# An antibody Fv against a Ruegeria DUF4157 protein

An aspartate on a loop, just past a glycine-rich stretch, is the landmark of this site on a DUF4157 domain-containing protein from an unclassified Ruegeria. Every structure and binding change described here is a computer prediction, not an observation.

Target: MKTEEAEKIVKGLRNKKAKTKAIKDEIVGTKATKLDKKLTESLGGVLGADLSGVRIHTGGNAADLCKSLSAKAFTNGKDIYFAKSSDAKNNKLIAHELTHVVQQANGRMPKPMKGKVLVSK

Starting Fv: VH: QVQLQQSGSEMARPGASVKLPCKASGDTTFYGISHWVKQRHGHGPEWIGNINLVLEITNYAEKFKNKVTLTVDRSSRTVYMHLSRLTSEDSAVYYCTRFAGTYYMEYWGQGTSLTVSS VL: DILMTQTPLSLPVSLGDQASISCRSSQNAKNFFGYDALEWYLQRPGQSPKLLIYKASNLFSGVPDRFSGSGSGTDFTLKISRVEAEDLGIYYCFQNLNTPSTFGGGTKLEIK

Computed backbone of the complex, before any changes:
Amino acid sequence: MKTEEAEKIVKGLRNKKAKTKAIKDEIVGTKATKLDKKLTESLGGVLGADLSGVRIHTGGNAADLCKSLSAKAFTNGKDIYFAKSSDAKNNKLIAHELTHVVQQANGRMPKPMKGKVLVSK
Amino acid sequence: QVQLQQSGSEMARPGASVKLPCKASGDTTFYGISHWVKQRHGHGPEWIGNINLVLEITNYAEKFKNKVTLTVDRSSRTVYMHLSRLTSEDSAVYYCTRFAGTYYMEYWGQGTSLTVSS
Amino acid sequence: DILMTQTPLSLPVSLGDQASISCRSSQNAKNFFGYDALEWYLQRPGQSPKLLIYKASNLFSGVPDRFSGSGSGTDFTLKISRVEAEDLGIYYCFQNLNTPSTFGGGTKLEIK
């Protein structure tokens, strides 16, 4: 993702707010991958945040939890969970989720929440 | 290379307001975070606050929340620090800084020396 | 607020000496990603501060390798293996973990 594309996505989300929701089940069985290096640099620069510790999760019960949250993805701290593997490769959706993470942390990275996750529409 | 241009000195009377510019040159993207730092003569630096250049989210130290407002003009690539209800305690050097890609105060302006006197 | 305490306040040296400056944070400086949000700055006389070290131990680009940072959690150290004239000035540690971000009180490195 080029920096200009990241900037456009981030600016489009300036006045949009994600919600905190409770989850009933423990997150289990997911596989994590690192955020792509180029995306870490471009989006991290635009957001003014160090994204190097971000992990992208698929599999396990992620899809079931997304369904119960009526969402394509949810986050807890540095971890982003996608229902579909194809969405986990979609840099636009990743940029969307990470923008909300940074917004909710008031420009800093959030601490993990016990029993709760951040959900965006 | 990003360069941050600040005015060299500013003078104001007590009770007035001032608007301190920090203009970025050599910056083709104008993103990241701008931090602002106050340093009184003979004292250490004191963090005032910051502004995200794209999201425009601001954070302020509590003592500055009712003194300082940070704004951004993307078209001129300039961050402004607005100080209000000036007193002699506001006399200081004010630095703007720029976080760009390293998440740290990598670039510093040379500072604006503000003098508040009657 | 996170209080950053530096020792010593003044460190007189001869050129070529090893120097060691201490910084203690009132709270654990380690962020959620597991690194310390702790930086070191040098302010030479008449100049703006200049970044030396980030993430407690990472040398910023262009900074001589005679500088090193160490420590974790609450206790941090900046070392200069052989002090040169250009190293004289005031050293500040800085935390960028919580709002407000805070500087230490400074350590003046000066000639005996």

Numbering runs sequentially along each chain, without an antibody scheme. Each mutant is built on and compared with the current lead, initially the starting Fv.

## The target loop around Asp50

The first mutant changes light-chain tyrosine 35 to glycine, removing a ring that packs against and hydrogen-bonds to target Asp50. The ranking barely moves. Glycine makes no lasting contact, so the tyrosine seems dispensable, perhaps because light-chain Lys55 already pairs with the aspartate.

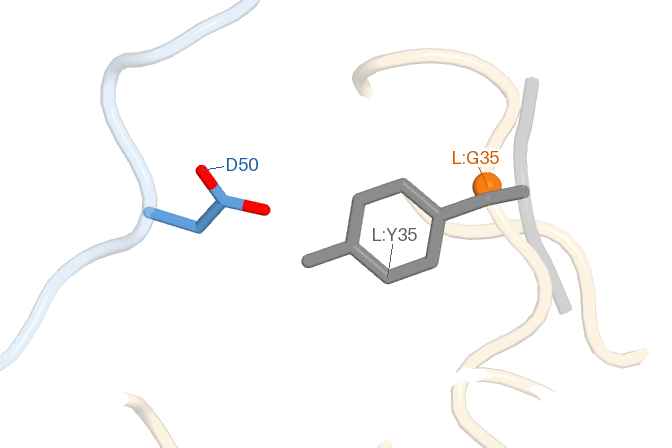
Light-chain tyrosine 35 to glycine beside target Asp50, with the old side chain gray, the new one orange and target residues blue. Dashes in these pictures mark polar contacts in a single prediction; the text follows the consensus of the predictions, so the two can differ.

Heavy-chain Tyr103 lies against target Gly44, Gly48, Ala49 and Asp50 and hydrogen-bonds to the Ala49 backbone. Changing tyrosine 103 to phenylalanine leaves the prediction level. The ring keeps its packing and loses the hydrogen bond, suggesting that the hydroxyl adds little.

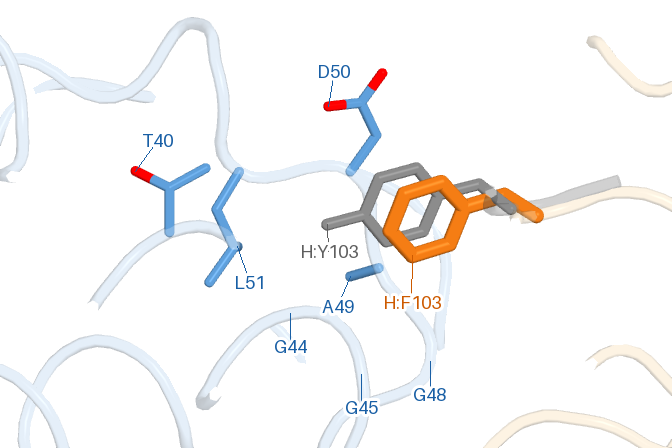
Heavy-chain tyrosine 103 to phenylalanine, with target Gly44, Gly48, Ala49 and Asp50.

Heavy-chain isoleucine 33 to valine is paired with light-chain serine 101 to glycine. The isoleucine rests on target Gly48, and the serine hydrogen-bonds to target Arg108. This mutant ranks about even with the current lead. Valine still reaches Gly48, and the lost serine bond has no evident cost.

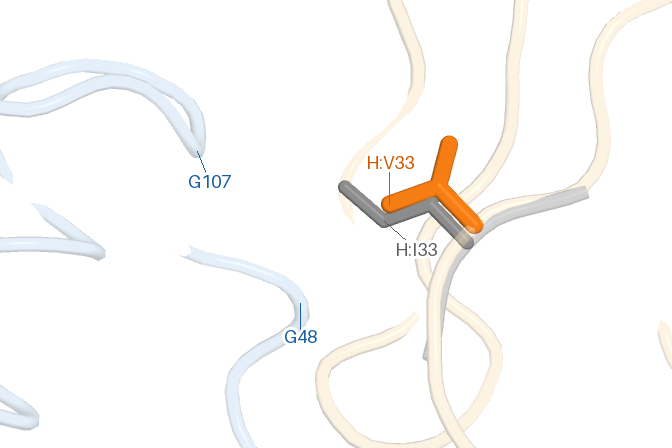
Heavy-chain isoleucine 33 to valine, with target Gly48 and Gly107.

## CDR-H2 and the target helices

Heavy-chain leucine 55 to phenylalanine comes with light-chain serine 101 to arginine. The leucine packs against target Val10, Leu47 and Gln103, while the serine bonds to Arg108. The modelled interface holds steady. Phenylalanine keeps Val10 and Leu47 and adds packing and a backbone hydrogen bond with target Arg14, but heavy-chain Glu56 loses its salt bridge to that residue. The new arginine finds no stable partner. Gains and losses may cancel.

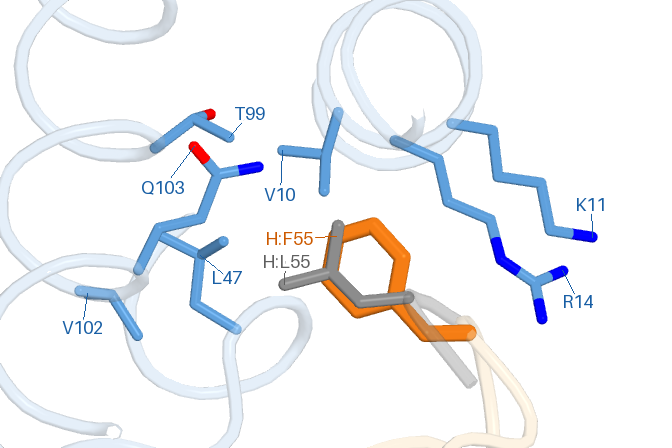
Heavy-chain leucine 55 to phenylalanine, with target Val10, Arg14, Leu47 and Gln103.

Heavy-chain asparagine 52 to histidine replaces a side chain that hydrogen-bonds to the backbone of target Leu47. It is expected neither to help nor to hurt. Histidine preserves the bond and also packs on Leu47, plausibly because it too can donate a hydrogen bond.

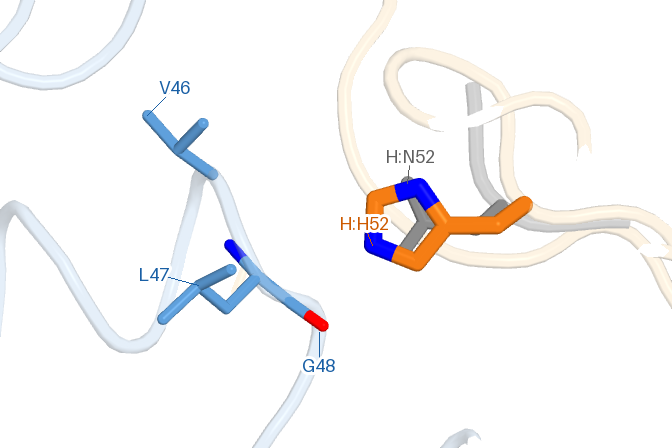
Heavy-chain asparagine 52 to histidine, with target Val46, Leu47 and Gly48.

Heavy-chain Thr58 only grazes target Asn106. With threonine 58 to alanine, the ranking is essentially unchanged. Alanine has no persistent contact, and light-chain Thr99 loses its bond to target Arg108, so neither interaction looks essential.

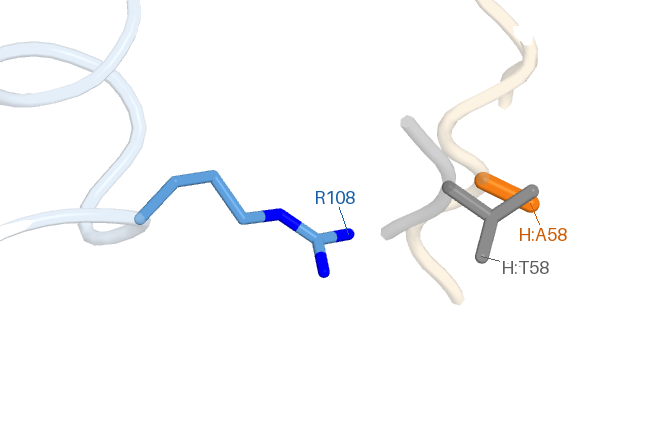
Heavy-chain threonine 58 to alanine, near target Arg108.

## The target stretch from Gly45 to Gly48

Two heavy-chain mutations arrive together: glycine 32 to glutamate and phenylalanine 99 to tryptophan. The glycine makes a backbone-to-backbone hydrogen bond with target Gly45, and the phenylalanine packs on Gly48. The mutant ranks far worse. No reliable bound arrangement emerges. Extra bulk so near the target backbone could be responsible, but the two mutations cannot be judged separately.

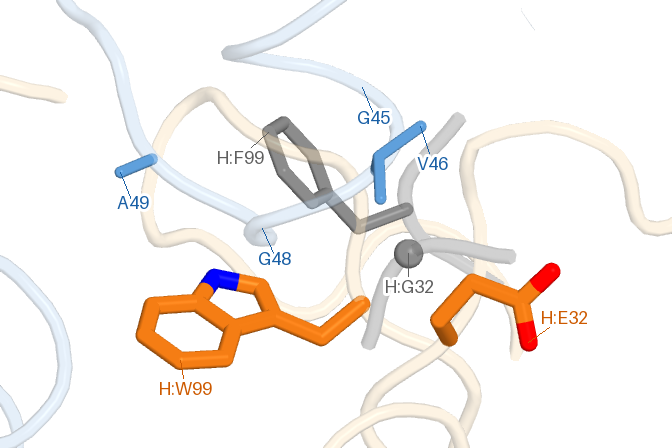
Heavy-chain glycine 32 to glutamate and phenylalanine 99 to tryptophan, with target Gly45, Val46, Gly48 and Ala49.

The next mutant combines heavy-chain isoleucine 33 to glutamate, at the contact with target Gly48, and heavy-chain leucine 55 to tyrosine, at the contact with Val10, Leu47 and Gln103. The modelled interface deteriorates sharply. Tyrosine keeps leucine's partners, whereas glutamate only brushes target Gly48, Asn106 and Gly107. Since valine at 33 and phenylalanine at 55 are tolerated in earlier mutants, an unpaired charge at 33 is the likelier cause, though this is not isolated.

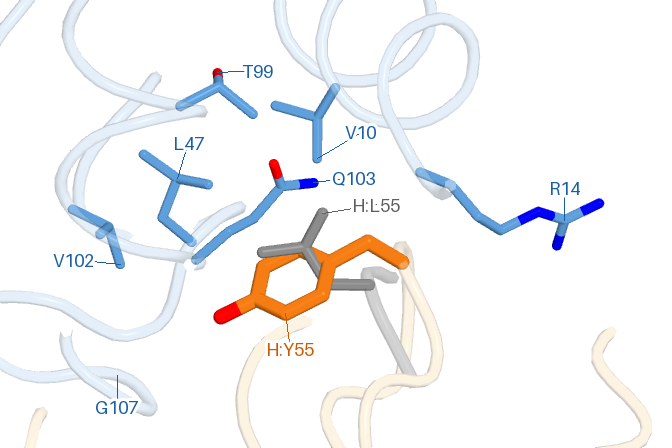
Heavy-chain leucine 55 to tyrosine, with target Val10, Arg14, Leu47 and Gln103.

Heavy-chain asparagine 52 to aspartate revisits the hydrogen bond to the target Leu47 backbone. It comes out behind in the prediction. The bond disappears, and aspartate scarcely meets Val46 and Leu47. Unlike asparagine and histidine, a charged aspartate cannot donate a hydrogen bond, which would matter if the partner is a backbone carbonyl.

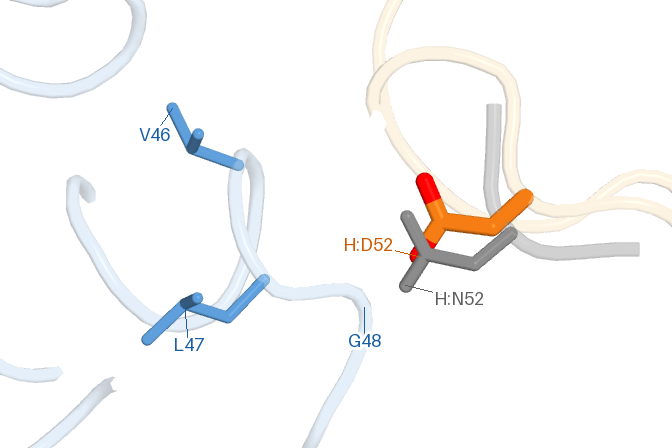
Heavy-chain asparagine 52 to aspartate, with target Val46, Leu47 and Gly48.

## Aromatic residues in CDR-H1 and CDR-L1

Heavy-chain tyrosine 31 to phenylalanine alters a ring lying against target Thr3, Gly45 and Val46. The prediction shows no real difference. All of that packing survives, so the ring appears sufficient in this background.

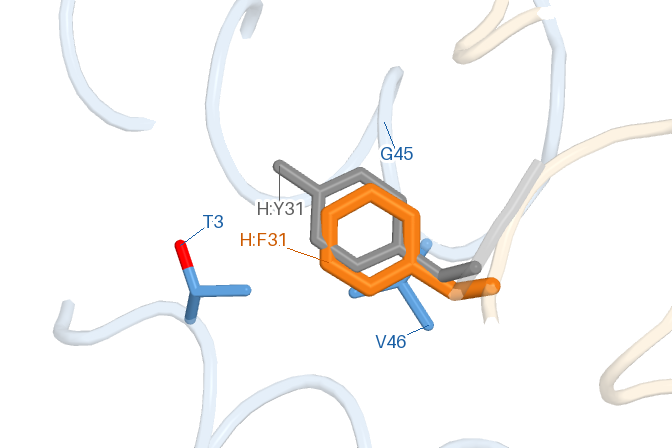
Heavy-chain tyrosine 31 to phenylalanine, with target Thr3, Gly45 and Val46.

Light-chain Phe32 covers target Gly77, Lys78 and Pro112. Changing phenylalanine 32 to isoleucine gives a similar ranking. Isoleucine reaches the same residues, suggesting that a nonpolar side chain need not be aromatic here. The starting Fv remains the current lead.

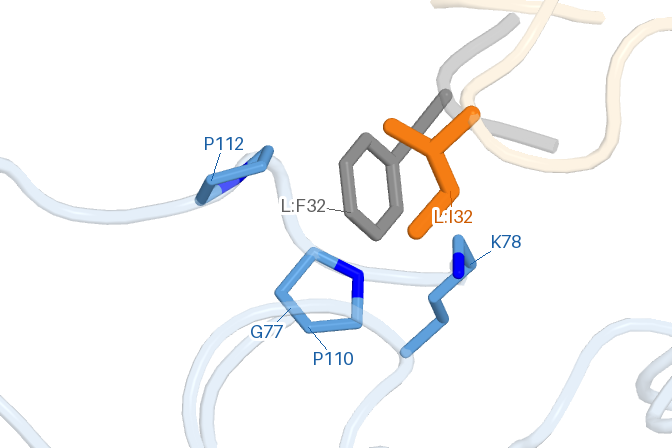
Light-chain phenylalanine 32 to isoleucine, with target Gly77, Lys78 and Pro112.

## CDR-H3 and the Arg108 edge

Heavy-chain tyrosine 103 to serine removes the ring from target Gly44, Gly48, Ala49 and Asp50, along with its bond to the Ala49 backbone. The modelled interface improves, and this mutant becomes the current lead. Serine itself has no steady contact. However, light-chain Phe33 now packs on target Ala49 and Leu51, and light-chain Phe32 on Ala105, while a few heavy-chain contacts lapse. A ring at 103, whether tyrosine or phenylalanine, may keep the light chain from settling against the target.

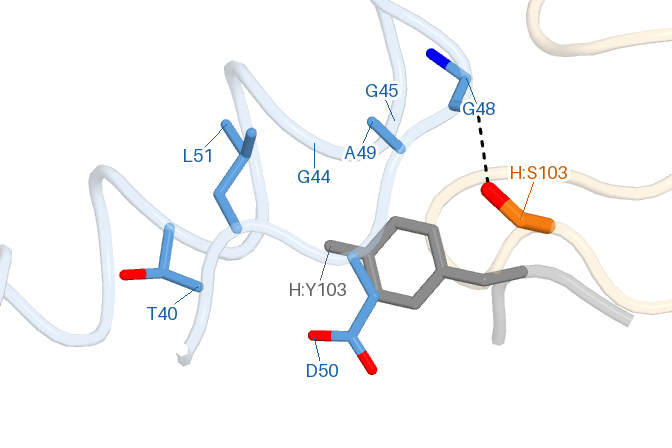
Heavy-chain tyrosine 103 to serine, with target Gly44, Gly48, Ala49 and Asp50.

In this lead, heavy-chain Thr58 hydrogen-bonds through its backbone to target Arg108. Threonine 58 to glutamine makes no appreciable difference to the ranking and is not kept. The bond persists, consistent with a position where the side chain matters little.

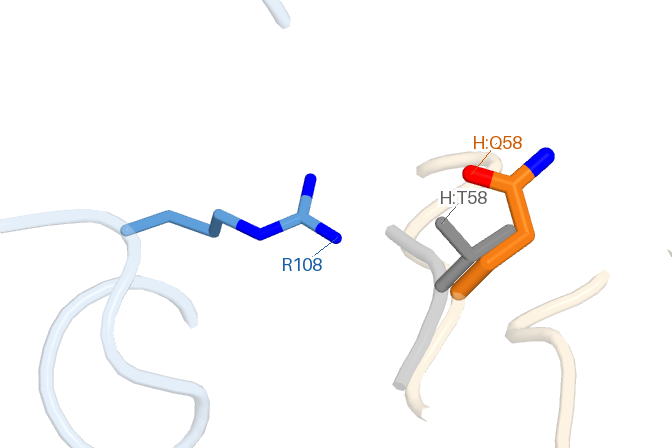
Heavy-chain threonine 58 to glutamine, beside target Arg108.

Heavy-chain glycine 101 to tyrosine adds a ring where there is only faint contact with target Gly44, Gly48, Ala49 and Asp50. The mutant ranks better and takes over as the current lead. Tyrosine packs on Gly48, Ala49 and Asp50, much of the surface that Tyr103 once covered. Small target residues leave backbone accessible to a flat ring, and position 101 seems the better place from which to supply one.

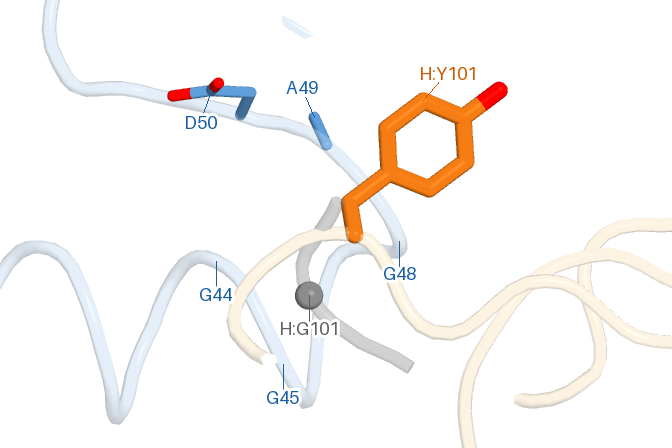
Heavy-chain glycine 101 to tyrosine, with target Gly48, Ala49 and Asp50.

## The helical face around Val46

Heavy-chain Val54 nestles against target Val10 and Val46. Changing valine 54 to lysine is expected to hurt greatly. The prediction yields no trustworthy pose. A long, positive side chain probably suits neither the nonpolar patch nor nearby target Lys11 and Arg14.

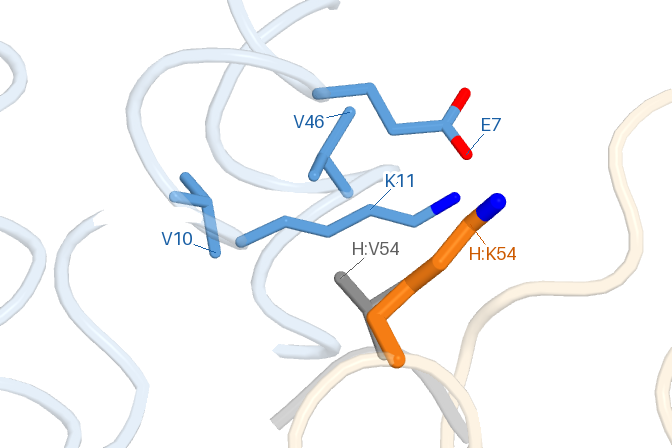
Heavy-chain valine 54 to lysine, laid onto the earlier design's pose, with target Glu7, Val10, Lys11 and Val46.

Heavy-chain Gly32 now only skims target Gly45 and Gly48. With glycine 32 to proline, the mutant falls far behind in the prediction. Proline packs on Gly48, but neighbouring heavy-chain Tyr31 loses its contacts with target Thr3 and Glu7, including a hydrogen bond to Glu7. The loop may need glycine's small size or flexibility, which would also fit the earlier mutant with glutamate here.

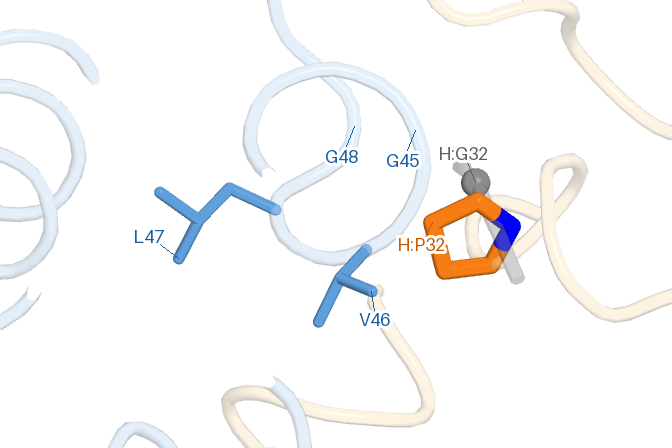
Heavy-chain glycine 32 to proline, with target Gly45, Val46, Leu47 and Gly48.

Heavy-chain threonine 102 to serine is combined with light-chain tyrosine 35 to leucine. The threonine packs on target Gly44, and the tyrosine on Asp50. The pair comes out ahead in the prediction and is kept. Serine lightly touches target Glu41 and Gly45, leucine still packs on Asp50, and heavy-chain Asn59 gains a hydrogen bond to target Asn106. These contacts do not clearly explain the gain, and neither mutation can be credited alone.

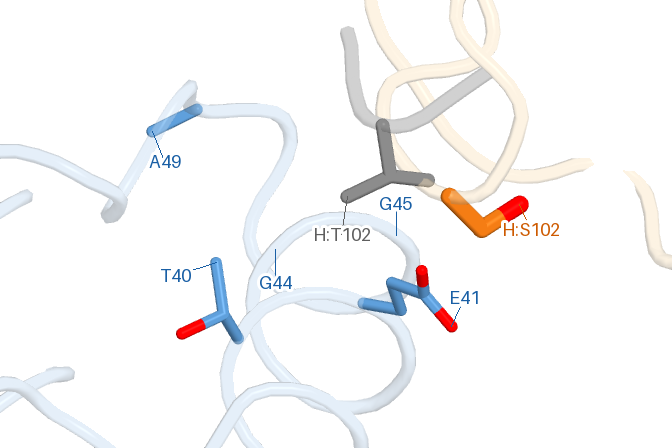
Heavy-chain threonine 102 to serine, with target Glu41, Gly44 and Gly45.

## The whole interface

That last mutant is the best overall, ranking far better than the start with a confidently predicted interface. It carries heavy-chain Tyr101, Ser102 and Ser103, and light-chain Leu35.

Final Fv: VH: QVQLQQSGSEMARPGASVKLPCKASGDTTFYGISHWVKQRHGHGPEWIGNINLVLEITNYAEKFKNKVTLTVDRSSRTVYMHLSRLTSEDSAVYYCTRFAYSSYMEYWGQGTSLTVSS VL: DILMTQTPLSLPVSLGDQASISCRSSQNAKNFFGLDALEWYLQRPGQSPKLLIYKASNLFSGVPDRFSGSGSGTDFTLKISRVEAEDLGIYYCFQNLNTPSTFGGGTKLEIK

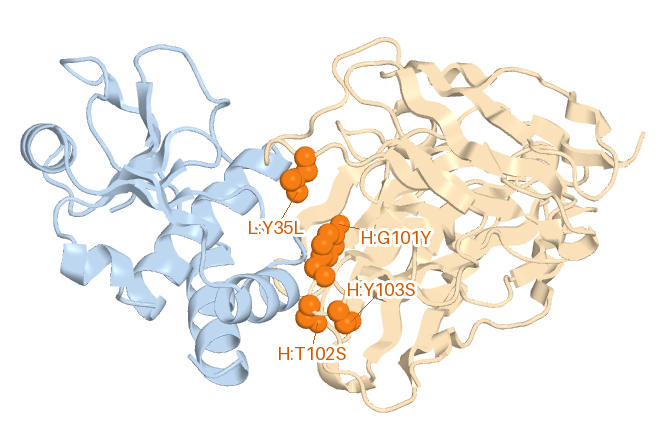
The final complex, with the target pale blue, the binder pale orange and side chains that differ from the start as orange spheres.

Along target Gly48 to Asp50, the predictions favor an aromatic ring at heavy-chain 101 with a small residue at 103. Light-chain Phe33 then lies against target Ala49, Leu51 and the helix bearing Val101 to Ala105. Target Asp50 pairs with light-chain Lys55 and heavy-chain Tyr104, and appears not to need a hydrogen bond from light-chain 35.

On the helical face, the predictions favor nonpolar residues at heavy-chain 54 and 55 against target Val10 and its neighbours, a ring at heavy-chain 31, and a hydrogen-bond donor at heavy-chain 52 for the Leu47 backbone. Heavy-chain Glu56 and Arg74 form salt bridges with target Arg14 and Glu7, though neither is mutated to test its value. Heavy-chain 58 and light-chain 101 look permissive.

The predictions argue for keeping glycine at heavy-chain 32 and against lysine at 54, aspartate at 52 and, less certainly, glutamate at 33. Charge appears poorly tolerated wherever the target offers only backbone or nonpolar surface.